# Nanobody mutations against UPF0235 protein GX774_09790

Target, the bacterial UPF0235 protein GX774_09790: MKRNVHKPADGAATALLRVRVQPRASRSEITGWREGVLQVRLTAPPVEGAANAACTELLADTLKVAKSAITLVAGAKAREKSFRITGLTQAEAERRLNLILG

Starting nanobody, numbered sequentially along the chain: QVQLQESGGGLVQPGGSLRLSCAASGSTSGIELTGWYRQPPGKQREWVATIIRDGGTFYADSVKGRFAISRDNAKNTVYLQMNDLKPEDTAVYYCNADAFGRDSWGQGTQVTVSS

The two are predicted to dock like this:
């Protein structure tokens, strides 16, 4: 008989992404890492709600998670923002980002 | 606006432990996250661990399971407990605090893991 495996609760997996945003770019894209900070360009204007929403959408699309899994935890009014990602480990979140970056 | 002072670095043998401290002073009520970064010799500074306002903790994959970040709010101090240290953990460790998008950095404390 194969050992019964109880999957751990998915809610324990979380990741943190620190992001530096360049607004008013010609296209929205993730461009790379610099000293542990994800570099992101957004077409959105540098208005708090627009940039925060655009960044959330880009991250959700890239990480293939629901927008609700992404929570802004720092930097609401700043170009450097930090997001909590629920449902992914740090390693998996970074792996998915790195696939996009090549 | 926020001043950070690291302490606790030193020379340790592989497999050993150290605890780093980061004491914050100044306008500390606005801090949204506090974390540790490190710069290994000849490499770019890299993220190690972060604690956010609600107490959530996050770790780089390379240190997860070996390092633990914690906070003592009464002392305005964040700690990094480093266990099972390896030569690749050798670096200058920097404390970072982010308050409303403004970074404050400490001066760094050297950690050397060598036999």
């Amino acid at each position: 008989m194969k050992r019964n495996v109880h999957k751990p609760a998915d809610g324990a997996a979380t990741a943190l992404l620190r992001v530096r945003v360049q607004p008013r770019a010609s296209r929205s894209e993730i461009t790379g890492w610099r000293e542990g900070v994800l570099q992101v360009r957004l077409t959105a204007p540098p208005v708090e709600g627009a940039a925060n929403a655009a960044c959330t959408e880009l991250l959700a699309d890239t990480l293939k998670v629901a927008k609700s899994a992404i929570t802004l935890v720092a930097g609401a009014k700043a170009r450097e923002k930090s997001f909590r990602i629920t449902g992914l480990t740090q390693a998996e979140a970074e792996r998915r980002l790195n696939l996009i970056l090549g | 606006q926020v001043q950070l002072q690291e302490s606790g670095g030193g020379l340790v043998q592989p497999g050993g432990s150290l605890r780093l401290s980061c004491a914050a002073s100044g306008s500390t009520s606005g801090i949204e996250l506090t974390g540790w970064y490190r710069q290994p010799p000849g490499k770019q500074r890299e993220w190690v661990a972060t604690i956010i306002r609600d107490g959530g903790t996050f770790y780089a994959d390379s240190v997860k399971g070996r390092f633990a970040i914690s906070r003592d709010n009464a002392k305005n101090t964040v700690y990094l407990q480093m266990n099972d240290l390896k030569p690749e953990d050798t670096a200058v460790y920097y404390c970072n605090a982010d308050a409303f998008g403004r970074d404050s950095w400490g001066q760094g404390t050297q950690v050397t893991v060598s036999s």

All structures and mutation effects described here were predicted by computation, not measured.

## Round 1: T34M and D103N

With T34M in CDR1 and D103N in CDR3, the nanobody scored level with the starting design, which remained the baseline. Neither residue at position 34 made a lasting contact. D103 had formed a salt bridge with target R18 while lying near the like-charged target E80, whereas N103 only grazed both. Losing an attraction and a repulsion together may have cancelled out.

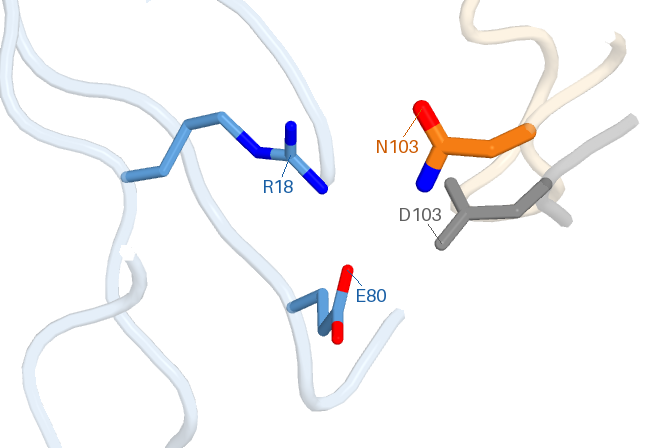
D103N beside target R18 and E80, with the old side chain gray, the new one orange and target residues blue. These views use one predicted model apiece and draw its polar contacts as dashes; the description keeps to bonds found in a majority of the models.

## Round 2: F58I and G101Y

F58I in CDR2 and G101Y in CDR3 ranked far worse than the baseline and gave no reliable binding pose. F58 had rested against target T14, A15, L16 and R84, a patch that the smaller isoleucine may cover poorly. Alternatively, tyrosine may not have fitted where G101 skirted target A78 and E80.

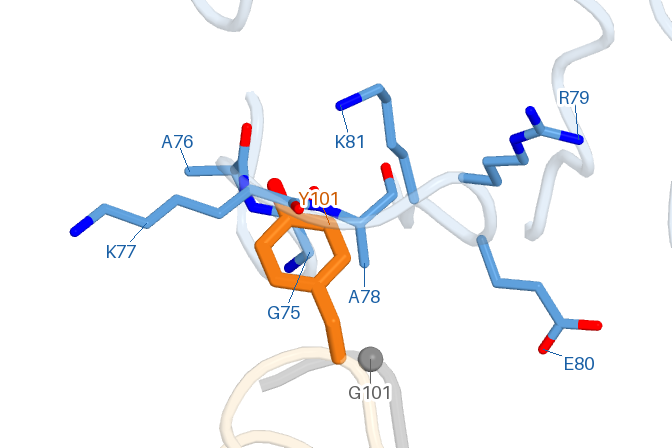
G101Y near target residues G75 to K81, with the variant laid onto the earlier pose.

## Round 3: D54S and D103I

The variant with D54S in CDR2 and D103I in CDR3 scored far below the baseline and could not be placed with confidence. Both aspartates had formed salt bridges, D54 with target R84 and D103 with target R18. Since asparagine had been tolerated at 103, the likelier causes were the loss of D54 or a nonpolar side chain beside charged target residues.

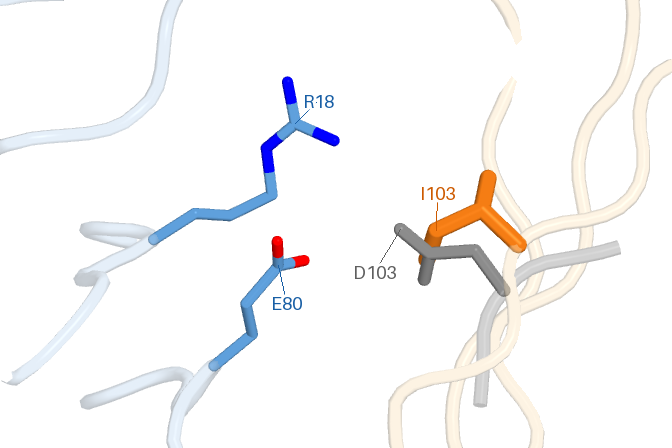
D103I beside target R18 and E80.

## Round 4: T34M and G101D

T34M in CDR1 with G101D in CDR3 was predicted to bind better and became the baseline. M34 again had no consistent contact, and D101 only brushed target K77 and A78, although the nearby lysine may suit its negative charge. In the nanobody framework, Q44 gained contact and a backbone hydrogen bond with target E35, while Y37 lost its bond to target R18. These shifts did not clearly explain the gain.

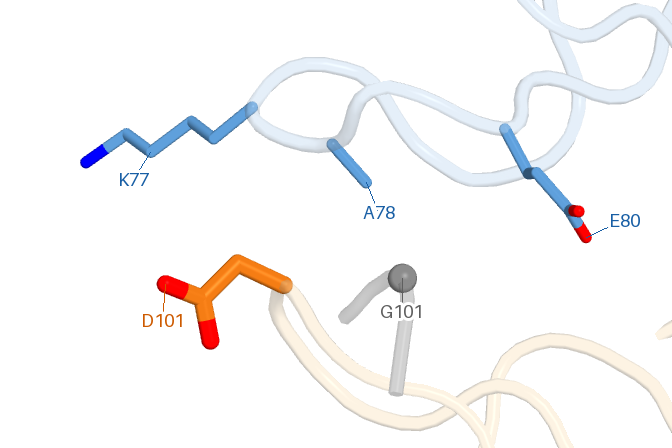
G101D near target K77, A78 and E80.

## Round 5: D98S and D103N

Two CDR3 mutations, D98S and D103N, together ranked better and were carried forward. Both salt bridges to target R18 gave way to hydrogen bonds, N103 also bonded to target E80, and the nanobody's Y37 regained its bond to R18. Neutral polar groups probably suited this mixed-charge surface because they could engage the arginine without repelling the glutamate.

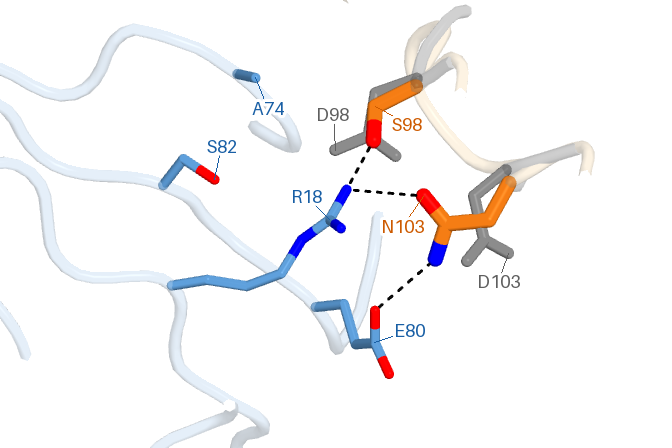
D98S and D103N among target R18, A74, E80 and S82.

## Round 6: G56A, S98Q and F100N

Adding G56A in CDR2 and S98Q and F100N in CDR3 gave a design that scored above the baseline and replaced it. Position 56 stayed clear of the target. S98 had bonded only to target R18, but the longer Q98 lay against R18 and A74 and hydrogen-bonded to S82 and the E80 backbone.

F100 had merely skimmed the target's G75–A78 loop. N100 paired backbone to backbone with A76, K77 and A78, made further bonds to the A76 and K77 backbone, and leaned on K77. This polar network plausibly drove the gain, though no mutation was tested alone.

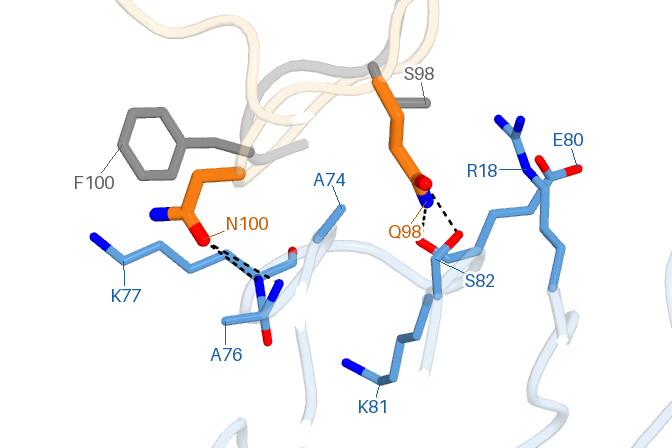
S98Q and F100N with target R18, A74, A76, K77, E80 and S82.

## Round 7: E32S and F58L

E32S in CDR1 with F58L in CDR2 was predicted to bind far worse. S32 still touched target A74, but its backbone partner was V73 instead of G75. L58 kept target T14, A15 and L16 and lost R84, suggesting that the aromatic ring's reach mattered. The nanobody's N100 also lost part of its hold on target K77, and new contacts from its W47 and A99 evidently did not compensate.

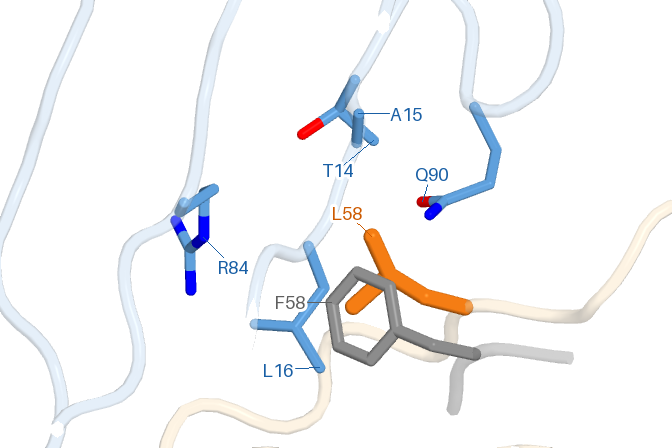
F58L against target T14, A15, L16 and R84.

## Round 8: E32F and N100W

Introducing E32F in CDR1 and N100W in CDR3 ranked far worse, with no dependable pose. E32 and N100 had both hydrogen-bonded to the backbone of the target's G75–A78 loop. Bulky aromatic side chains were probably poor substitutes there.

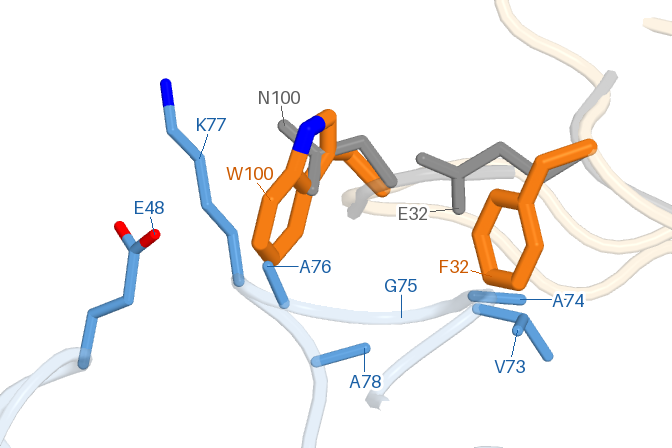
E32F and N100W near target residues V73 to A78, with the variant laid onto the earlier pose.

## Round 9: Q98F, D101G and N103E

The CDR3 combination Q98F, D101G and N103E scored far below the baseline. The nanobody docked differently: F98 sat on target T14, A15, L16 and R84, E103 formed a salt bridge with R84, and G101 drifted toward target Q90. Losing Q98's hydrogen bonds and restoring a negative charge near target E80 may have disfavored the earlier pose.

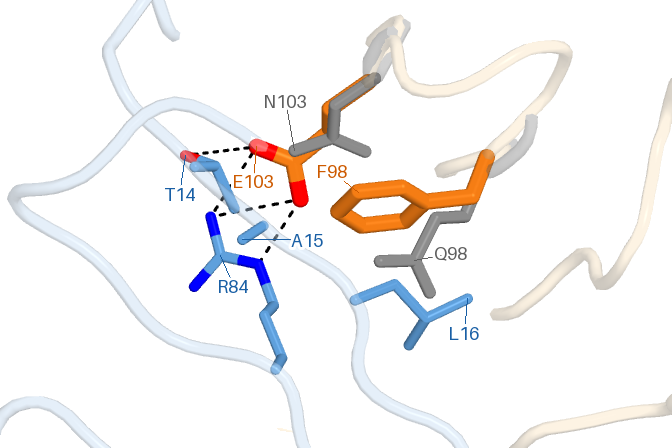
Q98F and N103E near target T14, A15, L16 and R84, with the old binder laid onto the new pose.

## Round 10: L33F and N100Q

L33F in CDR1 and N100Q in CDR3 were together predicted to bind far worse. F33 kept the leucine's contact with target A74 and added R18, but the nanobody's Q98 lost A74 and its bond to target S82, perhaps through crowding. Q100 retained none of N100's loop contacts, suggesting that an amide one carbon longer did not fit.

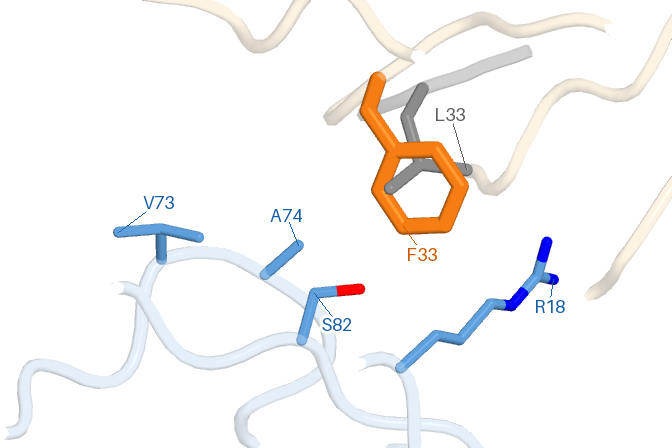
L33F among target R18, V73, A74 and S82.

## Round 11: T50F and I52G

The CDR2 pair T50F and I52G ranked far worse. F50 touched target L16 just as threonine had, while glycine gave up I52's hydrophobic contact with target V73. The nanobody's W47 gained L16, but its Y37, F58 and N100 each lost a contact. Moving bulk from one position to the other apparently disturbed the wider fit.

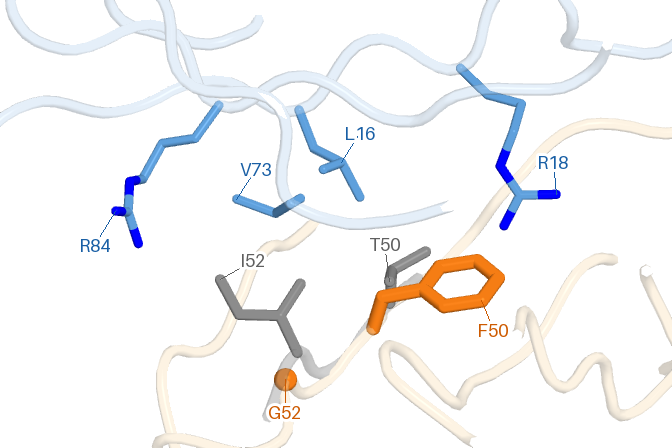
T50F and I52G facing target L16, R18, V73 and R84.

## Round 12: Y59T, Q98W and D101Y

With Y59T in CDR2 and Q98W and D101Y in CDR3, the design scored far below the baseline. Position 59 remained marginal, near target Q90. W98 covered target A74, G75, A78 and E80 without Q98's hydrogen bonds, and Y101 settled against target K77. Meanwhile the nanobody's N100 lost its backbone pairing with target A76 and K77, so the added bulk seemed to come at the expense of polar contacts.

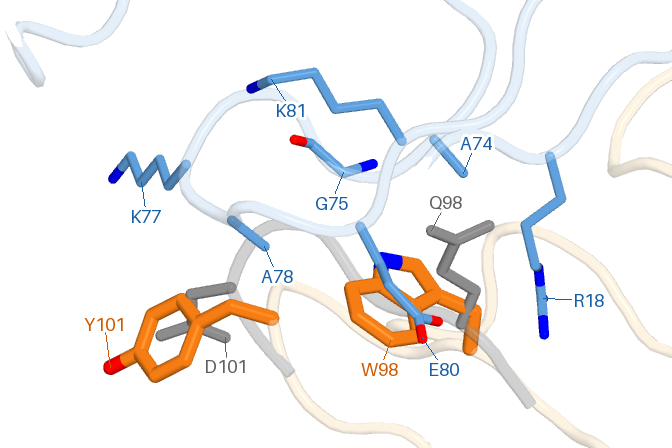
Q98W and D101Y near target A74, G75, K77, A78 and E80.

## Round 13: E32F and N96Q

Combining E32F in CDR1 with N96Q in CDR3 ranked far worse and left the pose uncertain. E32F removed the carboxylate beside the target G75 backbone, and the longer glutamine may have spoiled N96's hydrogen bond to target R18. Both E32F variants had fared similarly, although each carried another mutation.

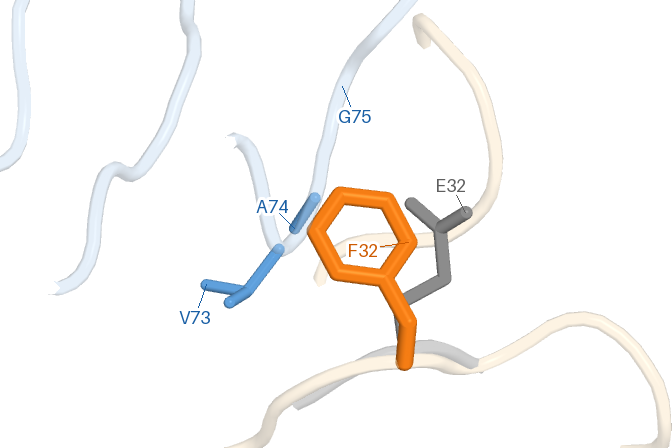
E32F near target V73, A74 and G75, with the variant laid onto the earlier pose.

## Round 14: I52T and F58Y

I52T and F58Y, both in CDR2, were predicted to bind far worse, and no convincing pose emerged. Each put a hydroxyl into a largely nonpolar contact, at target V73 for position 52 and around target A15 and L16 for position 58. Burying either without a partner could have been costly.

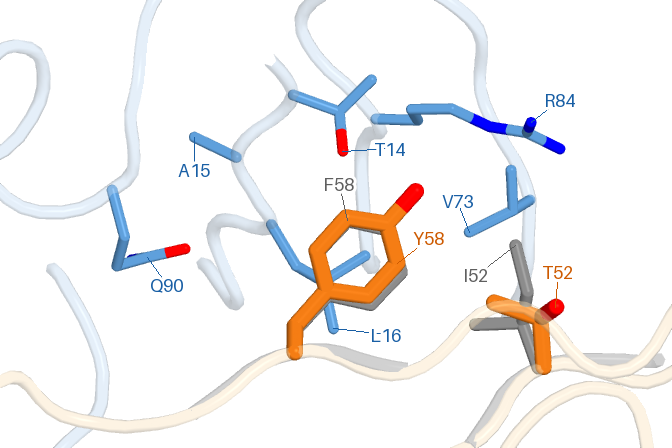
I52T and F58Y near target T14, A15, L16, V73 and R84, with the variant laid onto the earlier pose.

## Round 15: M34T, N100F and N103Y

The reversions M34T in CDR1 and N100F in CDR3, together with N103Y, scored below the baseline. Position 34 remained out of contact. F100 only grazed target G75 and A78, Y103 touched target E80 without N103's hydrogen bond, and the nanobody's Q98 lost its bond to target S82. The missing hydrogen bonds were the likely cause.

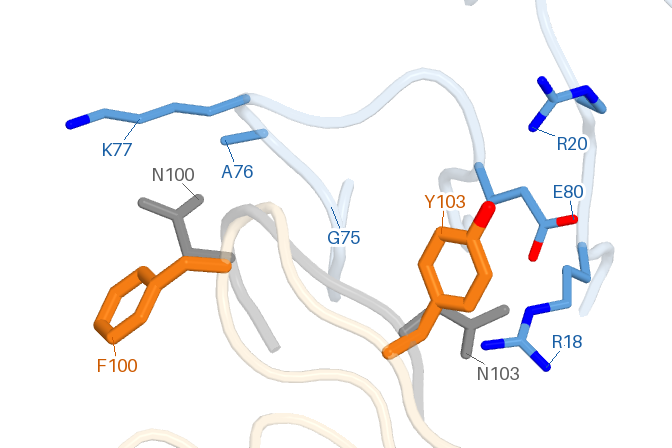
N100F and N103Y near target R18, G75, A76, K77 and E80.

## Round 16: E32T and D54Y

E32T in CDR1 with D54Y in CDR2 ranked far worse. The nanobody moved to another pose, with T32 against Q90 and Y54 just reaching E94 on a target helix. The bond to the target G75 backbone and the salt bridge to target R84 were both gone, suggesting that one or both had helped orient the binder.

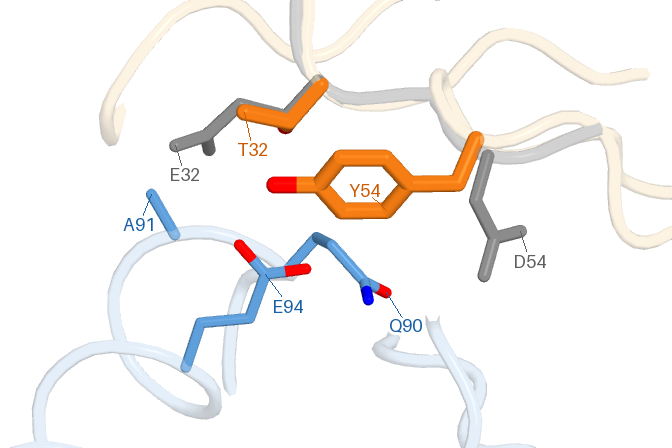
E32T and D54Y near target Q90, A91 and E94, with the old binder laid onto the new pose.

## Round 17: N96T and Q98N

The CDR3 mutations N96T and Q98N were predicted to bind worse. T96 lost the hydrogen bond to target R18, and N98 kept only the contact with target A74, apparently too short to reach E80 and S82. The nanobody's N100 also lost its backbone pairing with target A76 and K77.

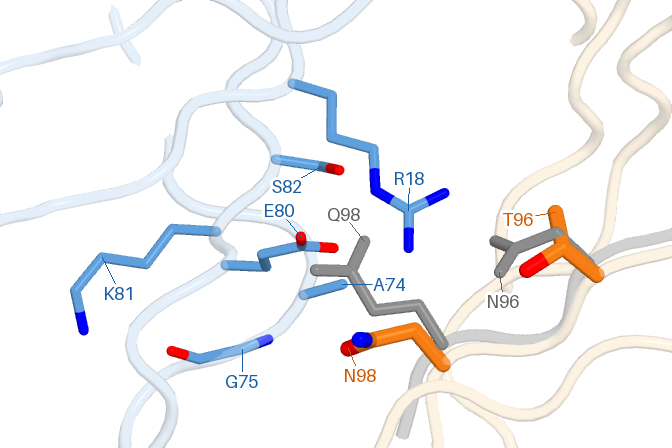
N96T and Q98N among target R18, A74, E80 and S82.

## The final design and what the target favors

The round 6 design was the best overall. It carried T34M, G56A, D98Q, F100N, G101D and D103N, ranked far better than the start, and had a confidently predicted interface.

Final sequence: QVQLQESGGGLVQPGGSLRLSCAASGSTSGIELMGWYRQPPGKQREWVATIIRDGATFYADSVKGRFAISRDNAKNTVYLQMNDLKPEDTAVYYCNAQANDRNSWGQGTQVTVSS

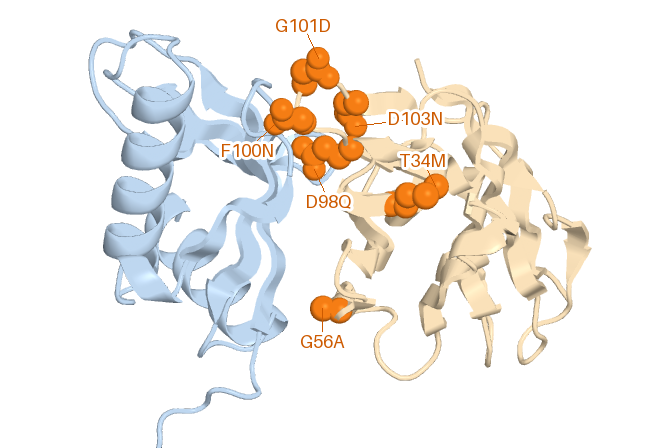
The final complex, with the target pale blue, the binder pale orange and side chains that differ from the start as orange spheres.

The predictions favored neutral amides of specific lengths in CDR3: N96 for target R18, Q98 for target S82 and the E80 backbone, N100 for the backbone of target A76–A78, and N103 for target E80. Elsewhere they favored keeping nonpolar L33, I52 and F58 against target A74, V73 and the T14–L16 strand, respectively, with T50 beside target L16. The acidic E32 and D54 faced the target G75 backbone and R84. Framework Y37, Q44, R45 and W47, never mutated, added contacts with target R18, E35 and Q90.

The predictions disfavored aromatics at binder positions 32, 98 and 100, altered amide lengths at 96, 98 and 100, and smaller or more polar residues at 52 and 58. Because mutations were always combined, these preferences remain inferences about individual positions.